# A nanobody against a DUF2513 protein

## The starting interface

The starting design was a 112-residue nanobody whose three CDR loops rested on helices and a connecting loop of a DUF2513 domain-containing protein from Bacillota. All structures and binding effects described here were computed, and none were measured.

Target sequence: MKIIRLNNDCVRDLLLAIEENVGLKEYMSIDSLQLKSYSQDDLQYTALKLEEAGYINAKVSKYLDGSMDIYIFSLTWNGHKFLDNIRDNNVWSKTKGIVSKFASVSLDVLEKVAAQVITNMISQQIGQ

Starting nanobody: EVQLVESGGGLVQAGGSLRLSCVASGITFNLVAMAWYRQPPGNERDWVATIIVEIPSYADSVKGRFTVSRDNAKNTLYLQMNSLEPEDTATYYCWDYISAIWGQGTLVTVSS

In silico complex, binder last:
């Protein structure tokens, strides 16, 4: 039995790849994004969770043998906001350090921690 | 600057209950990732409980007896301690993972 959990780096890398590669009025298969560091299971699971969370627009085609194709159309407005919070390497590194103390976290938890990390970094800059 | 102030400690008999509070002050923020630690007399500081967003976790020694919670409207983290044992005697500290700040501590003494 394979246990699939959200891979946090895959979340960020997939969002970045979508922003970079999926143009206006276009769509791409998730396989065409060339994210070779991740298994197909990780990529597909991550895309499904991002779509469920409202961060991307995607279409899923499921087949009788249990396989599926995922076609990516865009980042949503909330997807752009989330990506903007986590694209900075300092924010991302601190966010991962905090959430790594737990076996698995949802996208909601990841978003809330990242947002608070940013708020704290801004407050430290202003307080200086 | 963020400051954390614990309260609610005191002397209690074994089997009793206490609720600790940790109030955050300074620049306004949400208490997203917080923990309780304790330092028994003459010993190192030990992890007790953590809460991240809505998800708590506990050290094995306190599971089923302690409950961590928070009230973001009051900027307060709580630790409800039930069925206290003499081994729970310690100074209890709150910790904020985001700002990396400790509180000053509140002493809990559990007598037999």

Numbering runs sequentially along each chain, with no antibody scheme. In CDR1, I27 lay against target S123, and V32 against V113 and Q116. CDR2 covered a hydrophobic patch: T50 met target F102, I52 met F102, V109 and V113, and V53 met V109 and K112. In CDR3, Y97 leaned on target I98 and K101. The binder's own I98 packed against target Q116, V117 and N120 and made a backbone hydrogen bond to K94.

Each mutant was compared with the reference, the best design up to that point. All substitutions were in the binder.

## The hydrophobic patch and its borders

The first mutant, N30L with Y97W, was predicted to weaken binding greatly. N30 had only grazed target Q116, while Y97 had rested on I98 and K101. The bulkier tryptophan may have fitted poorly there, but no reliable complex emerged to show which substitution mattered.

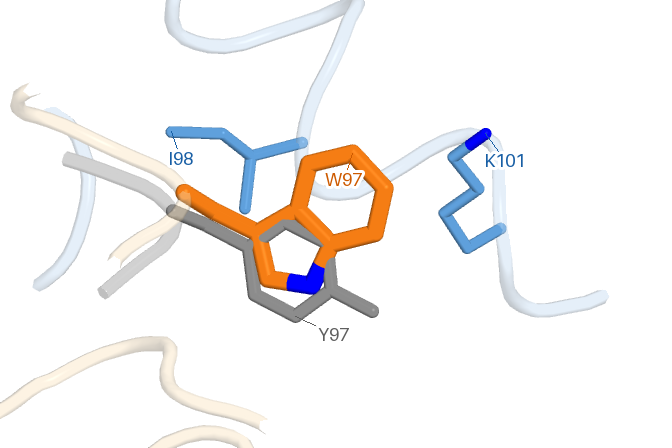
Y97W near target I98 and K101, with the old side chain in gray, the new one in orange and target residues in blue. In every panel, a dashed line is a polar contact in that particular model; a bond that most other predictions lack is treated as absent in the text.

I52L with I55Q was predicted to strengthen binding, and this mutant became the reference. L52 kept target F102 and V109 but released V113, Q55 made no lasting contact, and Y97 gained F102. Leucine branches farther from the backbone than isoleucine and may have settled better into the patch. Alternatively, glutamine may have suited a position where I55 had hardly reached V109.

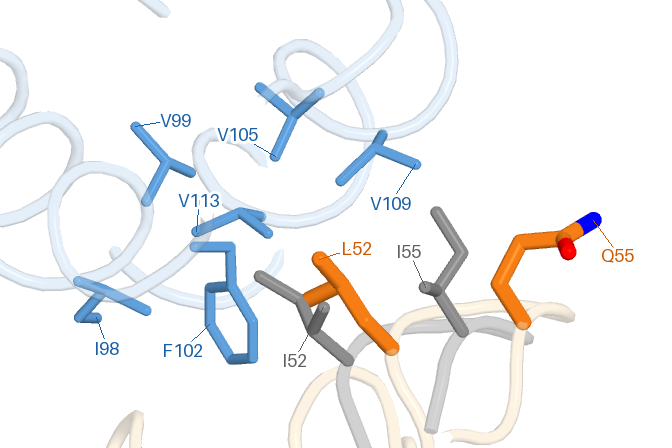
I52L and I55Q with target I98, V99, F102, V105, V109 and V113.

Weaker binding was predicted for V53I with Y97R. I53 met target V109 and K112, as valine had. R97 hydrogen-bonded to the backbone of target G97 and I98 and packed on I98, but lacked tyrosine's contacts with K101 and F102. Binder I27 also left S123. Losing the ring, or placing a positive charge near K101, may have outweighed the new bonds and extra packing by W47 and L52.

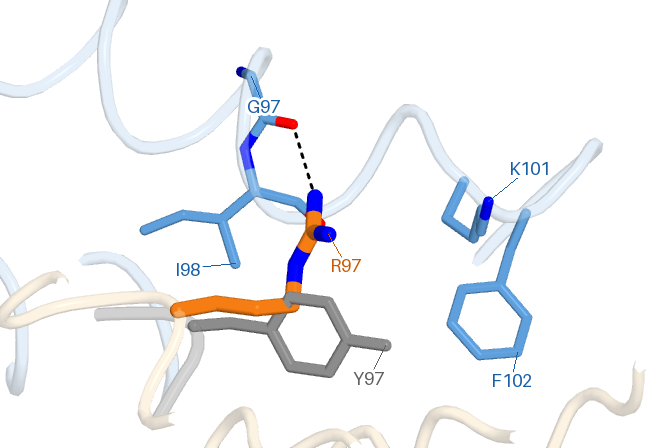
Y97R beside target G97, I98, K101 and F102.

Combining F29Y, L52S and S99N was predicted to weaken binding sharply, and gave no dependable pose. F29 and S99 had only brushed target Q116 and N120, respectively, whereas L52 had covered F102 and V109. A small polar serine on that greasy surface was the likeliest cause, though it was not tested alone.

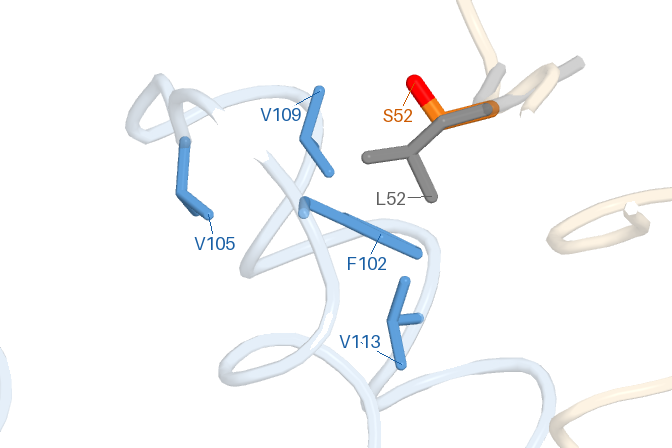
L52S with target F102, V105, V109 and V113.

I27L with I98L also brought a large predicted weakening. Binder I27 had touched target S123, and binder I98 had fitted against Q116, V117 and N120. The complex could not be modelled with confidence. Since both substitutions preserved size and hydrophobicity, side-chain shape probably mattered at one or both sites.

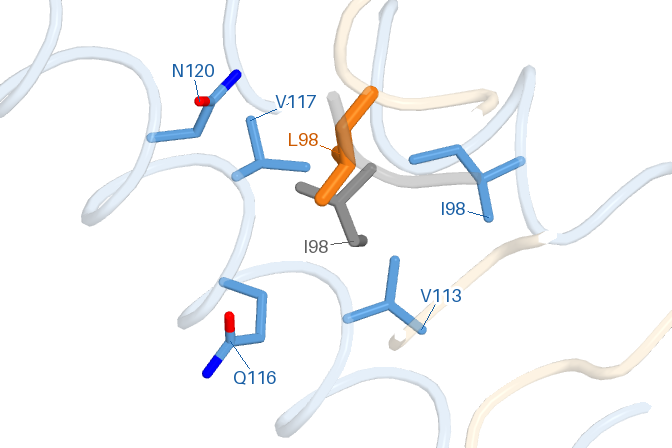
Binder I98L with target I98, V113, Q116, V117 and N120.

## CDR1 along the Q116 helix

The mutant carrying T28P, N30D, S57K and S99A was predicted to bind more strongly and replaced the reference. P28 took over target S123 from I27, D30 packed on Q116 and hydrogen-bonded to it through the backbone, and F29 settled onto T119 and N120. Proline may have steadied CDR1 against this helix.

In CDR2, where S57 had made no lasting contact, K57 reached target F102 and hydrogen-bonded to the backbone of K101. L52 gained V99, Y97 lost F102, and A99 remained marginal. No single substitution could be credited.

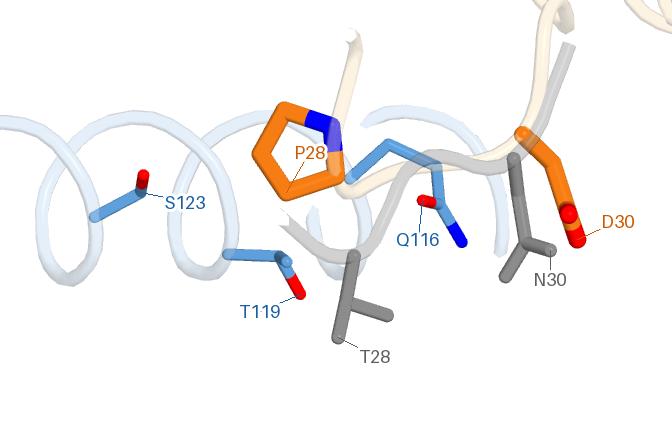
T28P and N30D along target Q116, T119 and S123.

V32L with P56T was predicted to strengthen binding further and was carried forward. L32 kept target Q116 but lost V113, and T56, like proline, barely reached F102. Packing of D30 on Q116 and of V53 on K112 disappeared, while Q55 gained a hydrogen bond to the backbone of target S104. Removing the proline may have let CDR2 adjust to make that bond.

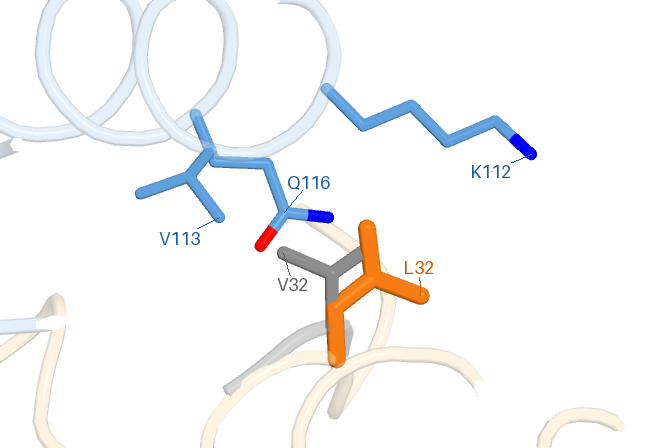
V32L beside target K112, V113 and Q116.

Together, P28D, F29T, L32Y and Y97F were predicted to weaken binding. D28 lost proline's faint contacts, and T29 only skimmed target Q116, where phenylalanine had spanned Q116, T119 and N120. Y32 added K112, F97 added K101, and V53 and Q55 gained contacts too. Those gains apparently did not offset the loss of the ring at 29 or the other changes.

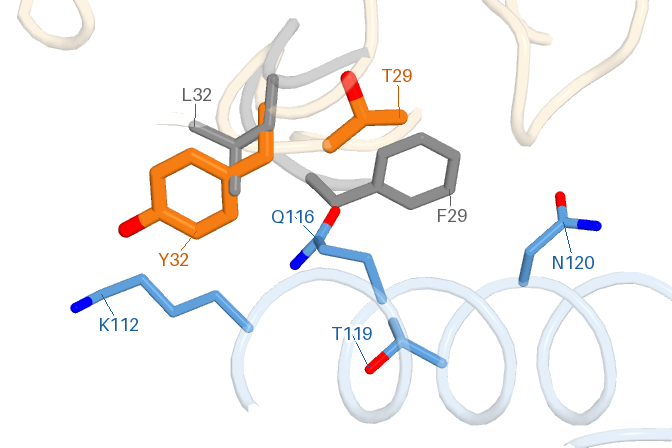
F29T and L32Y with target K112, Q116, T119 and N120.

L32P with A100L left predicted binding essentially unchanged, so the reference stayed. P32 added target K112 and V113 to Q116, and position 100 remained out of contact. V53 and Q55 made gains, but F29 lost N120, and binder I98 lost the backbone hydrogen bond it had by then formed with N120. Gains and losses may have cancelled.

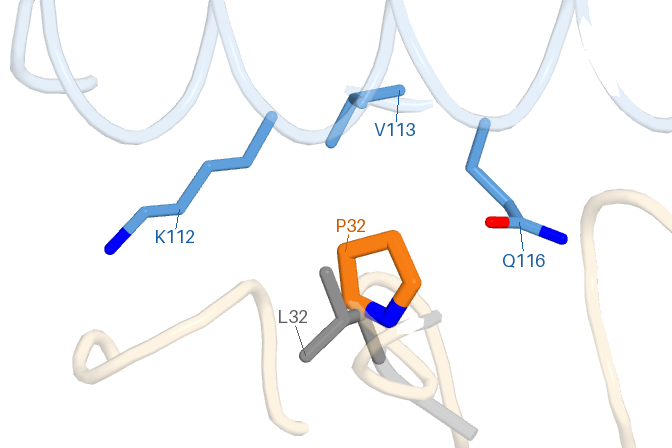
L32P against target K112, V113 and Q116.

Much weaker binding was predicted for F29I, A33I and T50V, with no trustworthy pose. These substitutions removed the ring lying along target Q116, T119 and N120, added bulk near target I98, and took away a hydroxyl beside F102. Any of them could have disturbed the fit.

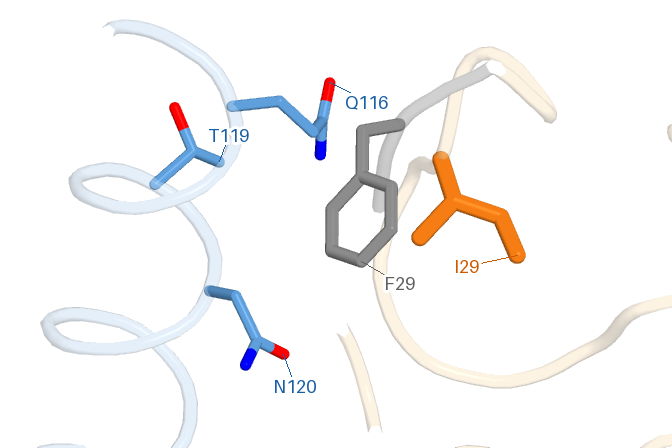
F29I with target Q116, T119 and N120.

## The F102 loop and its neighbouring helices

Q55W with Y97I was predicted to weaken binding severely. W55 spread over target F102, S104 and V105 but lost glutamine's hydrogen bond to the S104 backbone. I97 scarcely reached target I98, on which tyrosine had packed. The added hydrophobic surface seemingly could not make up for these losses.

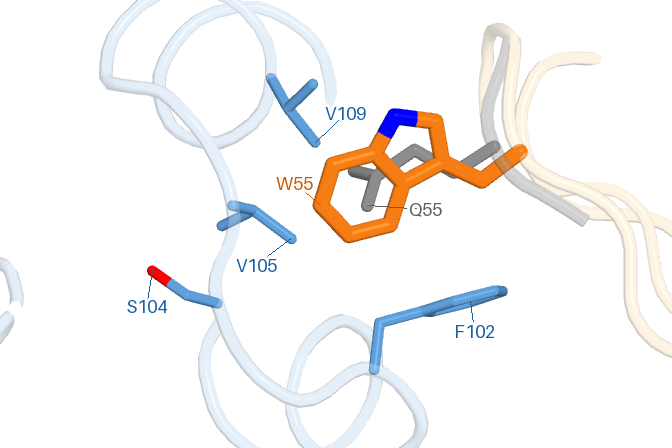
Q55W beside target F102, S104, V105 and V109.

Predicted binding held about level with F29Y and T50S, and the pair was not kept. Y29 retained target Q116 and N120 while losing T119, and S50 still met F102. Keeping a ring at 29 and a small hydroxyl-bearing residue at 50 appeared sufficient.

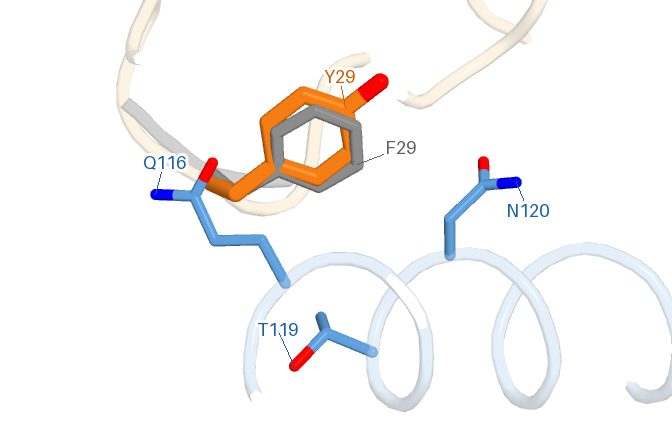
F29Y along target Q116, T119 and N120.

For T56S with I98N, the prediction was weaker binding. Position 56 stayed at the fringe of target F102. N98 kept the backbone hydrogen bond to N120 and added bonds to K94 and Q116, but no longer packed on Q116. A polar amide beside target I98 and V117 may have cost more in shed water than those bonds repaid.

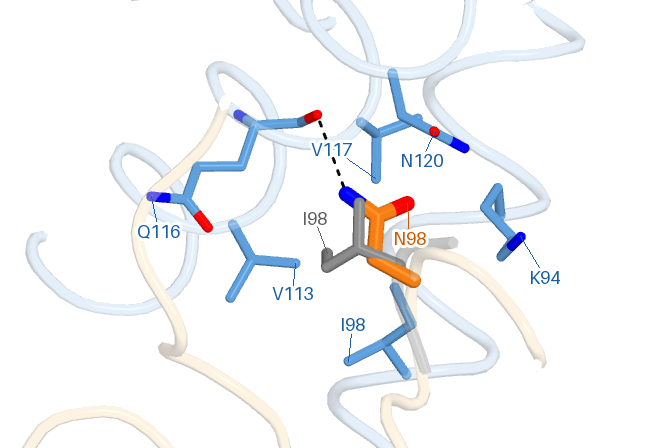
Binder I98N with target K94, I98, V113, Q116, V117 and N120.

V53I with Y97F was predicted to weaken binding as well. I53 added target K112 to V109, and F97 added K101 to I98, so the contacts did not explain the result. Both substitutions had appeared in earlier weaker mutants, but neither was tested alone.

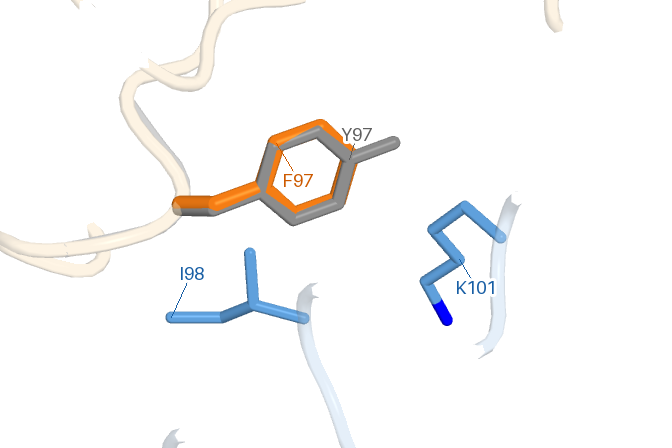
Y97F beside target I98 and K101.

D30P, V53G and E54D were predicted to strengthen binding, giving a new reference. P30 preserved the backbone hydrogen bond to target Q116, and L32 regained V113. G53 gave up V109, and position 54 remained out of contact. Proline may have stiffened CDR1, or glycine may have eased the CDR2 turn.

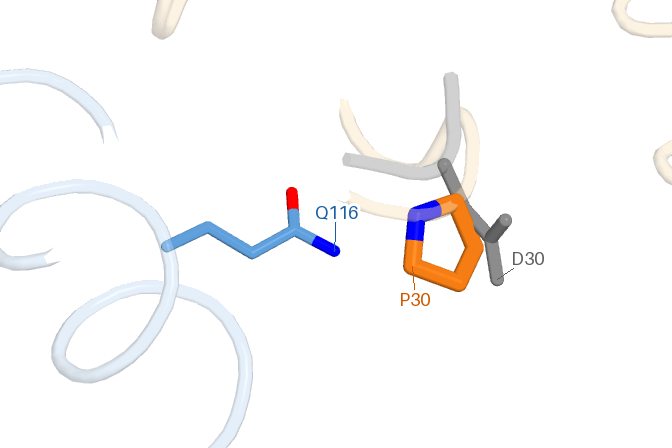
D30P next to target Q116.

A steep weakening was predicted for F29Y with L52D, which yielded no credible pose. F29 had lain along target Q116, T119 and N120, but tyrosine had already been tolerated there alongside T50S. Suspicion therefore fell on aspartate, which put a charge where L52 had packed on target V99, F102 and V109.

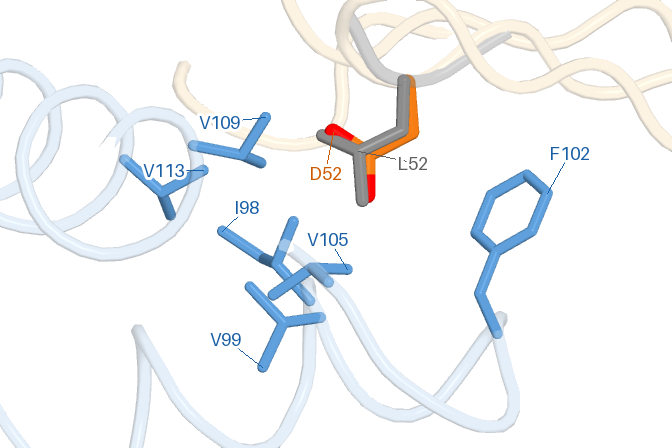
L52D, laid onto the earlier design's pose, with target I98, V99, F102, V105, V109 and V113.

## The interface as a whole

The best design was the mutant that introduced D30P, V53G and E54D. It had a confidently modelled interface and was predicted to bind far more strongly than the start. In all, it carried T28P, N30P, V32L, I52L, V53G, E54D, I55Q, P56T, S57K and S99A.

Final nanobody: EVQLVESGGGLVQAGGSLRLSCVASGIPFPLLAMAWYRQPPGNERDWVATILGDQTKYADSVKGRFTVSRDNAKNTLYLQMNSLEPEDTATYYCWDYIAAIWGQGTLVTVSS

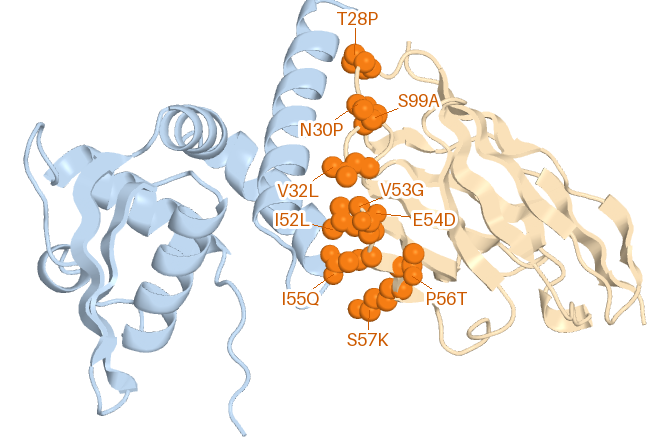
The final complex, with the target in pale blue, the binder in pale orange and side chains that differ from the start as orange spheres.

Because substitutions always came in groups, the lessons for individual positions are inferences. On the hydrophobic patch of target V99, F102 and V109, the predictions favored leucine at binder 52, with a small threonine or serine at 50. Around it they favored long polar side chains, Q55 and K57, which could lie against F102 while hydrogen-bonding to the target backbone at S104 and K101.

Along the target helix from K112 to N120, they favored an aromatic ring at binder 29, prolines at 28 and 30 with a backbone hydrogen bond to Q116, and leucine or proline at 32. In CDR3 they favored keeping Y97 against target I98 and K101, and isoleucine at 98 against Q116 and V117, since every mutant that replaced either was predicted to be weaker.

The predictions argued against serine or aspartate at binder 52, isoleucine at 53, and trading the hydrogen bond at 55 for bulk. Extra contacts alone were a poor guide, as several mutants gained them and were still predicted to bind more weakly.